An antibody Fv against a Lar family restriction alleviation protein

The antibody covered a mixed surface on its target, a Lar family restriction alleviation protein from Pseudomonadota. Short strands and helices presented aromatic and aliphatic side chains, bordered by acidic and polar residues. Every structure here was computed, and every effect came from judging a predicted interface, with nothing measured.

Target sequence: MAKYQCPVCGFPELREAPYSDGHGSFEICQCCGFQFGVSDNDCNVTFDEWKRVWVARGMPWESSDYLKPAGWNPKEQLKIAGLWDFET

Starting antibody: VH: EVQLLESGPELVRLGASVKVSCKASGYDLRNYWSYWVKQSHGKSLEWIGYIAPRNGLTSYNQKFKGKATLTVDKSSSTAFMHLNSLTSEDSAVYYCARMSTGYKTGQIYEYWGQGTSVTVSS VL: DIVMTQAAPSVPVTPGESVSISCRSSKSLLKSGGYNALYWFLQRPGQSPQLLIYRASNRASGVPDRFSGSGSGTAFTLRISKVEAEDVGVYYCMQKFENPKTFGGGTKLDVK

Co-folded model of the target and the binder:
Amino acid sequence: MAKYQCPVCGFPELREAPYSDGHGSFEICQCCGFQFGVSDNDCNVTFDEWKRVWVARGMPWESSDYLKPAGWNPKEQLKIAGLWDFET
Amino acid sequence: EVQLLESGPELVRLGASVKVSCKASGYDLRNYWSYWVKQSHGKSLEWIGYIAPRNGLTSYNQKFKGKATLTVDKSSSTAFMHLNSLTSEDSAVYYCARMSTGYKTGQIYEYWGQGTSVTVSS
Amino acid sequence: DIVMTQAAPSVPVTPGESVSISCRSSKSLLKSGGYNALYWFLQRPGQSPQLLIYRASNRASGVPDRFSGSGSGTAFTLRISKVEAEDVGVYYCMQKFENPKTFGGGTKLDVK
């Protein structure tokens, strides 16, 4: 079963491609809470804006419906996805 | 049942501030954007801004930047709008609304509060 | 800011007739995803606004099929076939193409 990486936070287990034929999937990323086709299209928020707010809040696991994966490390997740661009 | 219940009418003095509440029931406030709209007597609707309930990300109409502050209290399932430095131009009905997100399923609803009348007197 | 113009401030209508309400935007509302970010609302007397049409042509849930939306780019139309007495109120168009979101001035449907 195909899995997709979140372009905001790097979460590797999205159920649908974030966009298909230019349309957002309407999936809410379990990890960062971004909703593809809504947060961007209806609310005009960029991936980088959402990522920076999520990081500033301490990279919380956002879903109330799905358990945080065992051993989950959000900073490493961002780095693996090439989305970490903060000075340490 | 999904409902948005706004706080009651406000009569306030020039220069004072007011905080309008919008209590959400029948849904999880964490999963929806909320927005606020002003309607002055005899005038159209003006969008004030959005707030994301989970992370508190806001976007304001520049006209209301510095005038309105939007917040959410997830524990009470209540959205708030604070208006400061009130003038007669702030006298209006203020609505809160829940933004629709069900585009894929065709279950598109927007739910609006009943409106809060704010009257600014000298 | 995108200016939304509803040229007719009111339209009289007799129940059973059909009516069209126009809305123009100062900028194209066509998103890269192929939809128009144009929305129609009805505000009945003494009530809060109600979403009728989203993304130019799609009825919101529970909205009767006598309401339909059309148009693209900068020109949009709400059509109400076989108007009923309960359709009285003010109709607003709204764009969600960019911030700030903006509304038209409204068109009052005066049902006899």

Numbering ran sequentially along each chain. Initially, heavy-chain W33 lay against target S39, C43, V45 and W50, while the light chain bonded mainly to target N41, D42 and N44. Each mutant was compared with the template, the best design up to that point.

With N to D at heavy-chain position 55, the binder was expected to bind about as tightly. The asparagine, in CDR-H2, had rested on target W50, V53 and R57, whereas aspartate only grazed the last two. The pose shifted, and new hydrogen bonds from heavy-chain D28 and N31 to target S64 may have compensated.

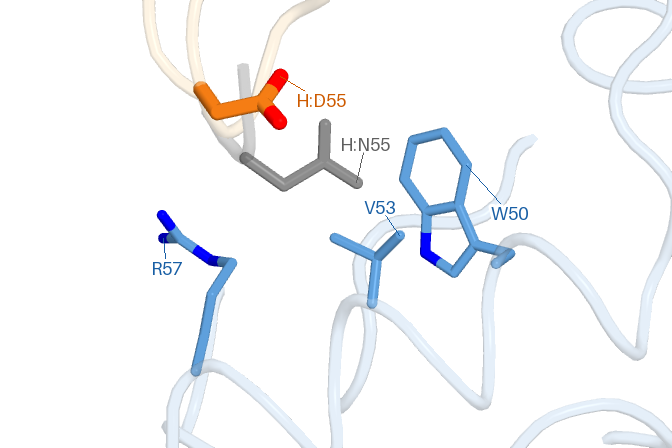
Heavy-chain N to D at position 55 near target W50, V53 and R57, with the old side chain gray, the new one orange and target residues blue. These views use one predicted model apiece and draw its polar contacts as dashes; the text counts only contacts that most of the models share.

I'd call K to F at heavy-chain position 104 a heavy loser for predicted binding. This CDR-H3 lysine had formed a salt bridge with target E16 and leaned on F26. The mutant could not be placed reliably on the target, perhaps because an uncharged ring cannot pair with glutamate.

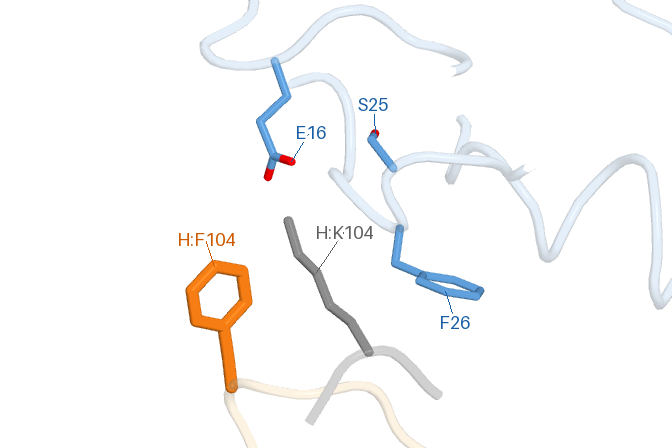
Heavy-chain K to F at position 104, laid onto the template's pose, with target E16, S25 and F26.

E to A at light-chain position 98 was expected to leave the complex essentially unchanged. Both side chains merely brushed target N44, so this CDR-L3 position apparently had little to lose.

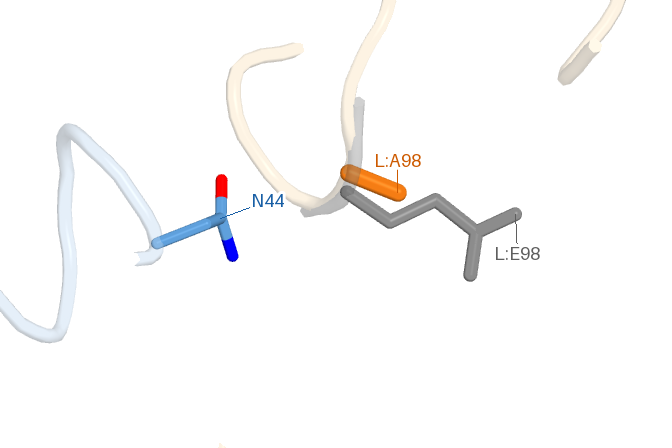
Light-chain E to A at position 98 beside target N44.

For the mutant with R to T at heavy-chain position 30 and N to H at heavy-chain position 31, the predicted strength of binding persisted. The arginine had only skimmed target S64, and neither the asparagine nor the two replacements held a lasting contact. This part of CDR-H1 seemed peripheral.

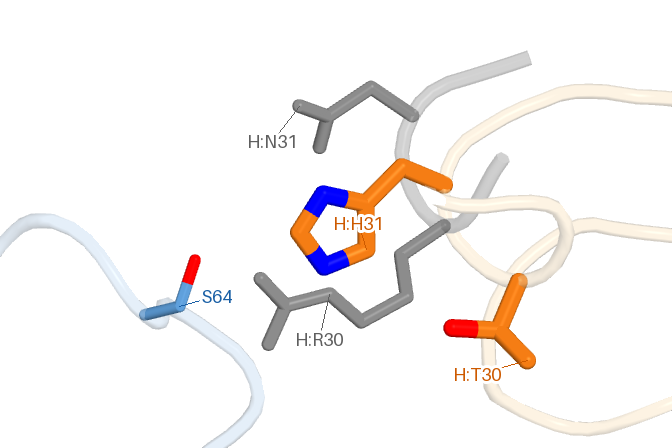
Heavy-chain R to T at position 30 and N to H at position 31, with target S64.

K to P at heavy-chain position 104 was evaluated, and the predicted effect was unfavorable. Proline kept neither the salt bridge to target E16 nor the contact with F26. Neighboring heavy-chain Y103 lost target V38 and D42, though it gained E27. The missing charge probably mattered, and proline's constrained backbone may also have reshaped the loop.

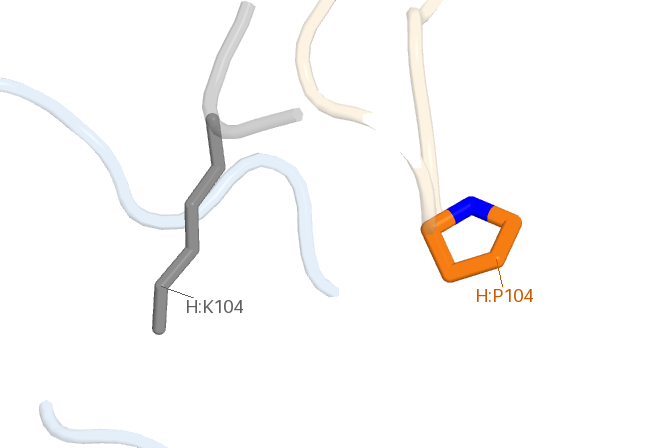
Heavy-chain K to P at position 104, with the old binder laid onto the new pose and no target residue close enough to draw.

With G to N at light-chain position 33, the binder was expected to hold on about as tightly. Glycine's backbone, in CDR-L1, had hydrogen-bonded to target H23. Asparagine instead touched G22 and bonded to N41, apparently an even trade.

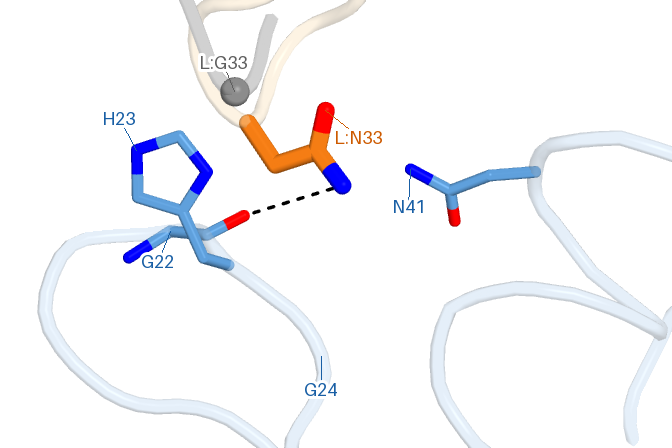
Light-chain G to N at position 33 with target G22, H23, G24 and N41.

I'd call N to R at heavy-chain position 55, together with K to L at heavy-chain position 104, a severe loser for predicted binding. No dependable pose emerged. Arginine would bring bulk and like charge toward target R57, while leucine could not form the salt bridge with E16. The effects were inseparable, but all three replacements of that lysine had accompanied a decline.

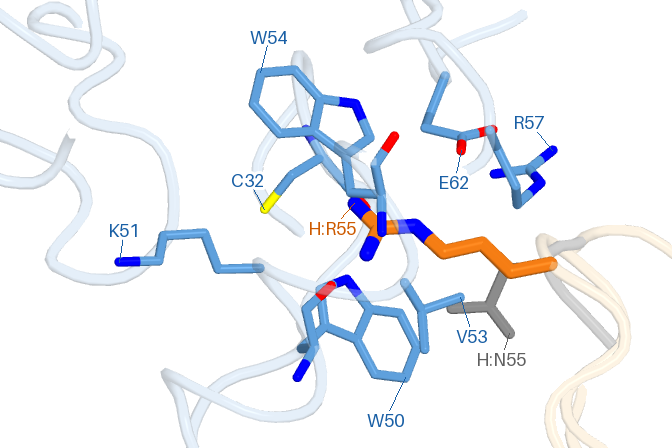
Heavy-chain N to R at position 55, laid onto the template's pose, near target W50, V53 and R57.

Y to W at heavy-chain position 50 was expected to weaken the complex. Tyrosine had sat against target C43; tryptophan added a bond to its backbone and reached V45. Despite further gains elsewhere, heavy-chain M99 lost target C43, and heavy-chain Y103 lost F26 and V38. The larger ring may have improved its own surroundings at the expense of CDR-H3.

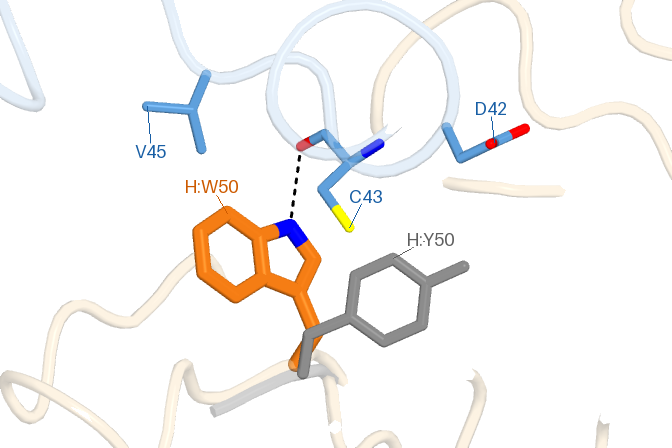
Heavy-chain Y to W at position 50 with target D42, C43 and V45.

For T to S at heavy-chain position 101 with E to R at light-chain position 98, modelled binding strength held steady. Serine, a methyl group smaller, loosened threonine's contact with target Q35 without evident cost. The light-chain residue still only grazed target N44, even with its charge reversed.

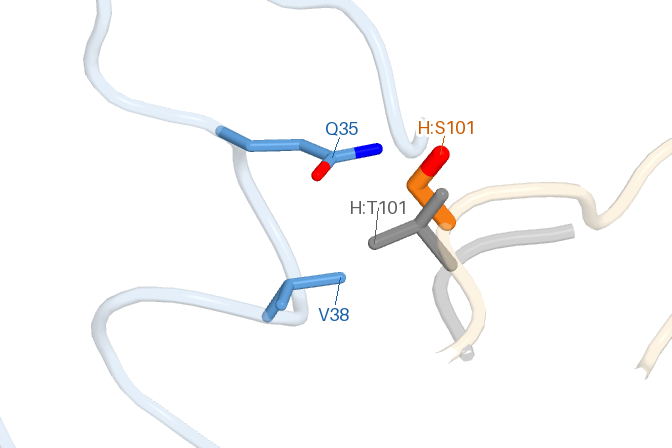
Heavy-chain T to S at position 101 with target Q35 and V38.

R to S at heavy-chain position 54 and G to E at heavy-chain position 102 were evaluated together, and the prediction was favorable. Serine gave up arginine's hydrogen bonds to target R57 and E62, and glutamate just reached F26, where glycine had held no contact. Heavy-chain R30 gained bonds to target S64 and D65, and heavy-chain N31 met I28, while CDR-H3 lost contacts with V38, D42 and C43. The antibody may have settled more comfortably, but neither substitution's own contacts explained the gain. This pair entered the template.

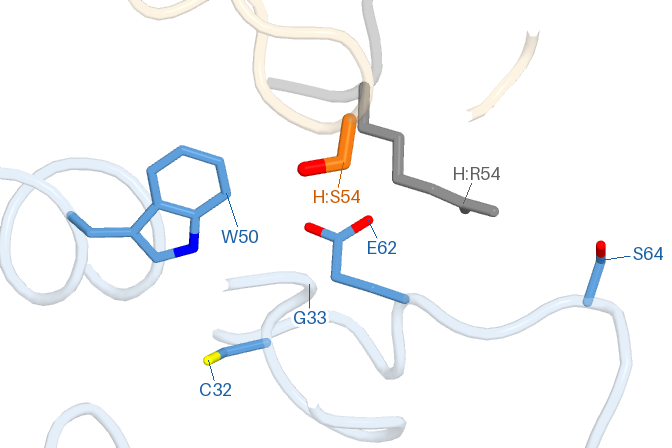
Heavy-chain R to S at position 54 with target C32, G33, W50, E62 and S64.

With M to Y at heavy-chain position 99 and T to V at heavy-chain position 101, the binder was expected to bind much as before. Methionine had by now only grazed target C43, and tyrosine made similarly faint contact with V38, D42 and C43. Valine reproduced the contacts threonine made in this template, lying against target F26 and V38 with a backbone hydrogen bond to Q35.

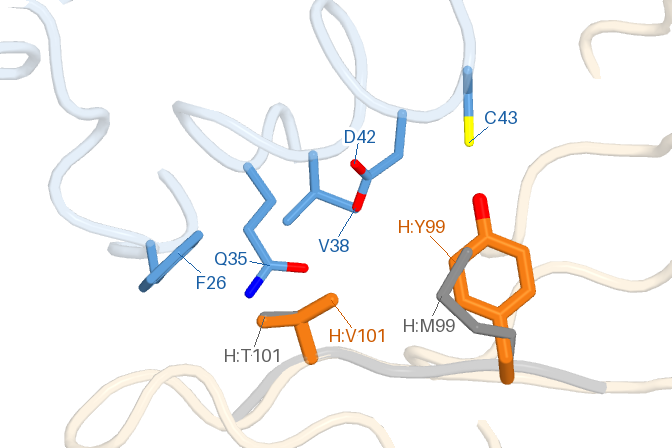
Heavy-chain M to Y at position 99 and T to V at position 101, with target F26, Q35, V38, D42 and C43.

I'd call G to N at light-chain position 33, combined with K to H at light-chain position 101, a winner for predicted binding. This time asparagine kept the backbone bond to target H23 while also bonding to and resting against N41. Histidine surrendered lysine's hydrogen bonds to target D42 and N44, and light-chain K31 gained packing on N41. A better grip around N41 may have outweighed the losses, but asparagine alone had been neutral in the earlier template, so neither substitution could take the credit. Both joined the template.

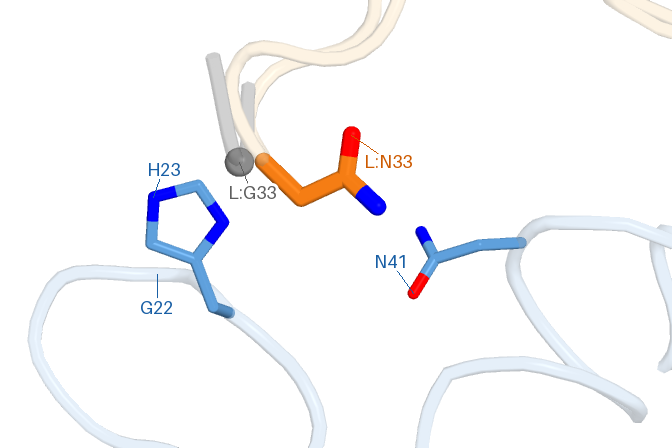
Light-chain G to N at position 33 with target G22, H23 and N41.

T to L at heavy-chain position 101 with Y to R at heavy-chain position 103 was expected to weaken the complex. Leucine still met target F26 and V38, but the backbone bond to Q35 disappeared. Arginine touched F26 and I28, without tyrosine's hydrogen bond to E16 or its contact with E27. Heavy-chain K104 also lost its salt bridge to target E16, suggesting that the pair disturbed the loop's fit.

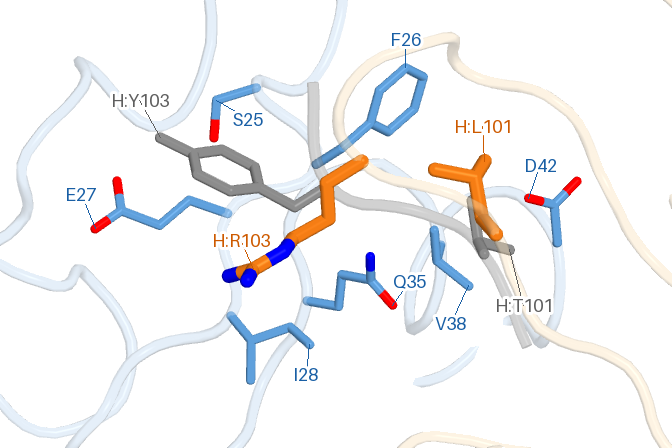
Heavy-chain T to L at position 101 and Y to R at position 103, near target F26, E27, I28, Q35 and V38.

For R to K at heavy-chain position 30 with N to Y at light-chain position 99, predicted binding strength persisted. Lysine formed a salt bridge with target D65, where arginine had only brushed S64 in this template. Tyrosine replaced asparagine's bond to target N44 with packing and backbone bonds at C43 and N44. Heavy-chain Y50 lost target V45, and the added contacts brought no clear benefit.

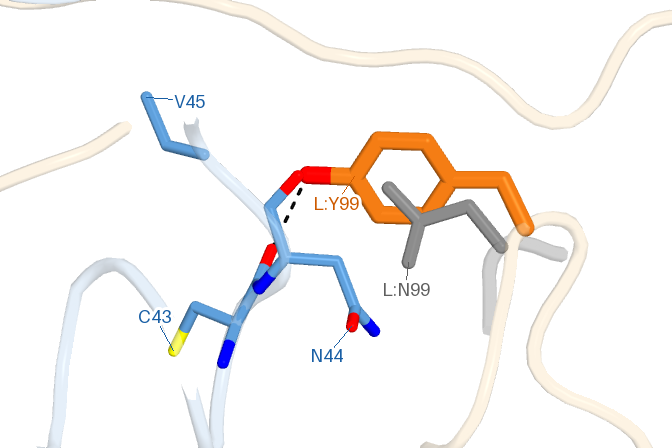
Light-chain N to Y at position 99 with target C43, N44 and V45.

T to V at heavy-chain position 101 was evaluated alone, and the predicted effect was favorable. Both residues lay against target F26 and V38 and bonded through the backbone to Q35, so no new contact explained the gain. Valine resembles threonine in shape but replaces its hydroxyl with a methyl, which plausibly suited these nonpolar neighbors. Its earlier neutral showing had involved a different template and a tyrosine at heavy-chain position 99, either of which could have masked a benefit. The valine was kept.

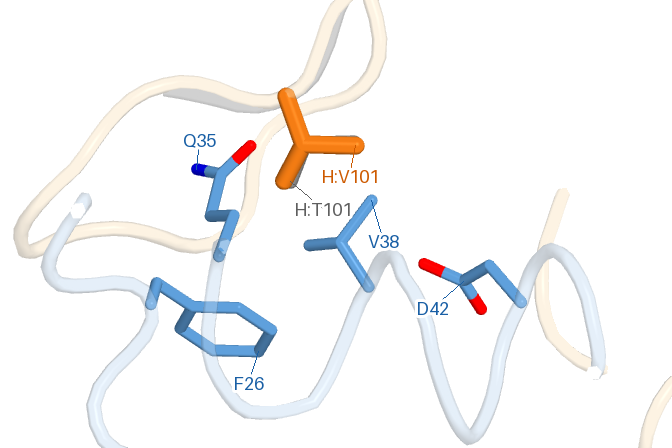
Heavy-chain T to V at position 101 with target F26, Q35, V38 and D42.

That mutant was the best design overall, with a confidently modelled interface and far better predicted binding than the start. It carried heavy-chain S54, V101 and E102 and light-chain N33 and H101.

Final antibody: VH: EVQLLESGPELVRLGASVKVSCKASGYDLRNYWSYWVKQSHGKSLEWIGYIAPSNGLTSYNQKFKGKATLTVDKSSSTAFMHLNSLTSEDSAVYYCARMSVEYKTGQIYEYWGQGTSVTVSS VL: DIVMTQAAPSVPVTPGESVSISCRSSKSLLKSNGYNALYWFLQRPGQSPQLLIYRASNRASGVPDRFSGSGSGTAFTLRISKVEAEDVGVYYCMQKFENPHTFGGGTKLDVK

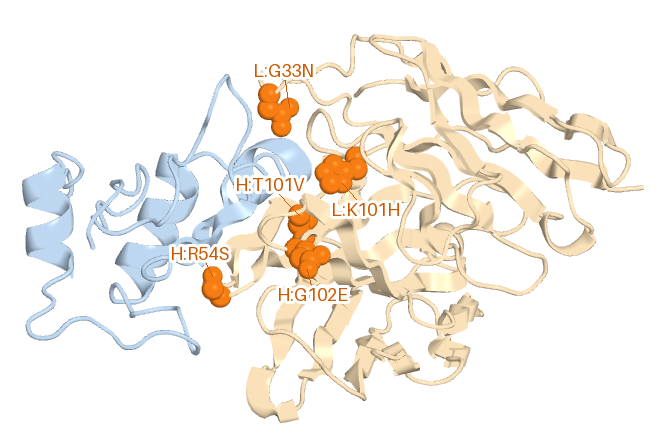
The whole final complex, with the target pale blue, the binder pale orange and side chains differing from the start as orange spheres.

The predictions favored a lysine at heavy-chain position 104 to pair with target E16, a tyrosine at 103 across E16, F26 and E27, and a compact, nonpolar valine at 101 against F26 and V38. Heavy-chain W33, A52, N55 and L57 covered the patch around target V45, W50 and V53, although only N55 was varied. Polar light-chain residues served the rim, with K31 and N33 at target N41, R55 at D42 and N99 at N44. Heavy-chain S54 with E102, and light-chain N33 with H101, were supported as pairs. The predictions argued against removing the heavy-chain lysine at 104, enlarging heavy-chain Y50 to tryptophan, or combining heavy-chain L101 with R103. Added local contacts did not by themselves predict tighter binding, particularly when CDR-H3 lost some of its hold.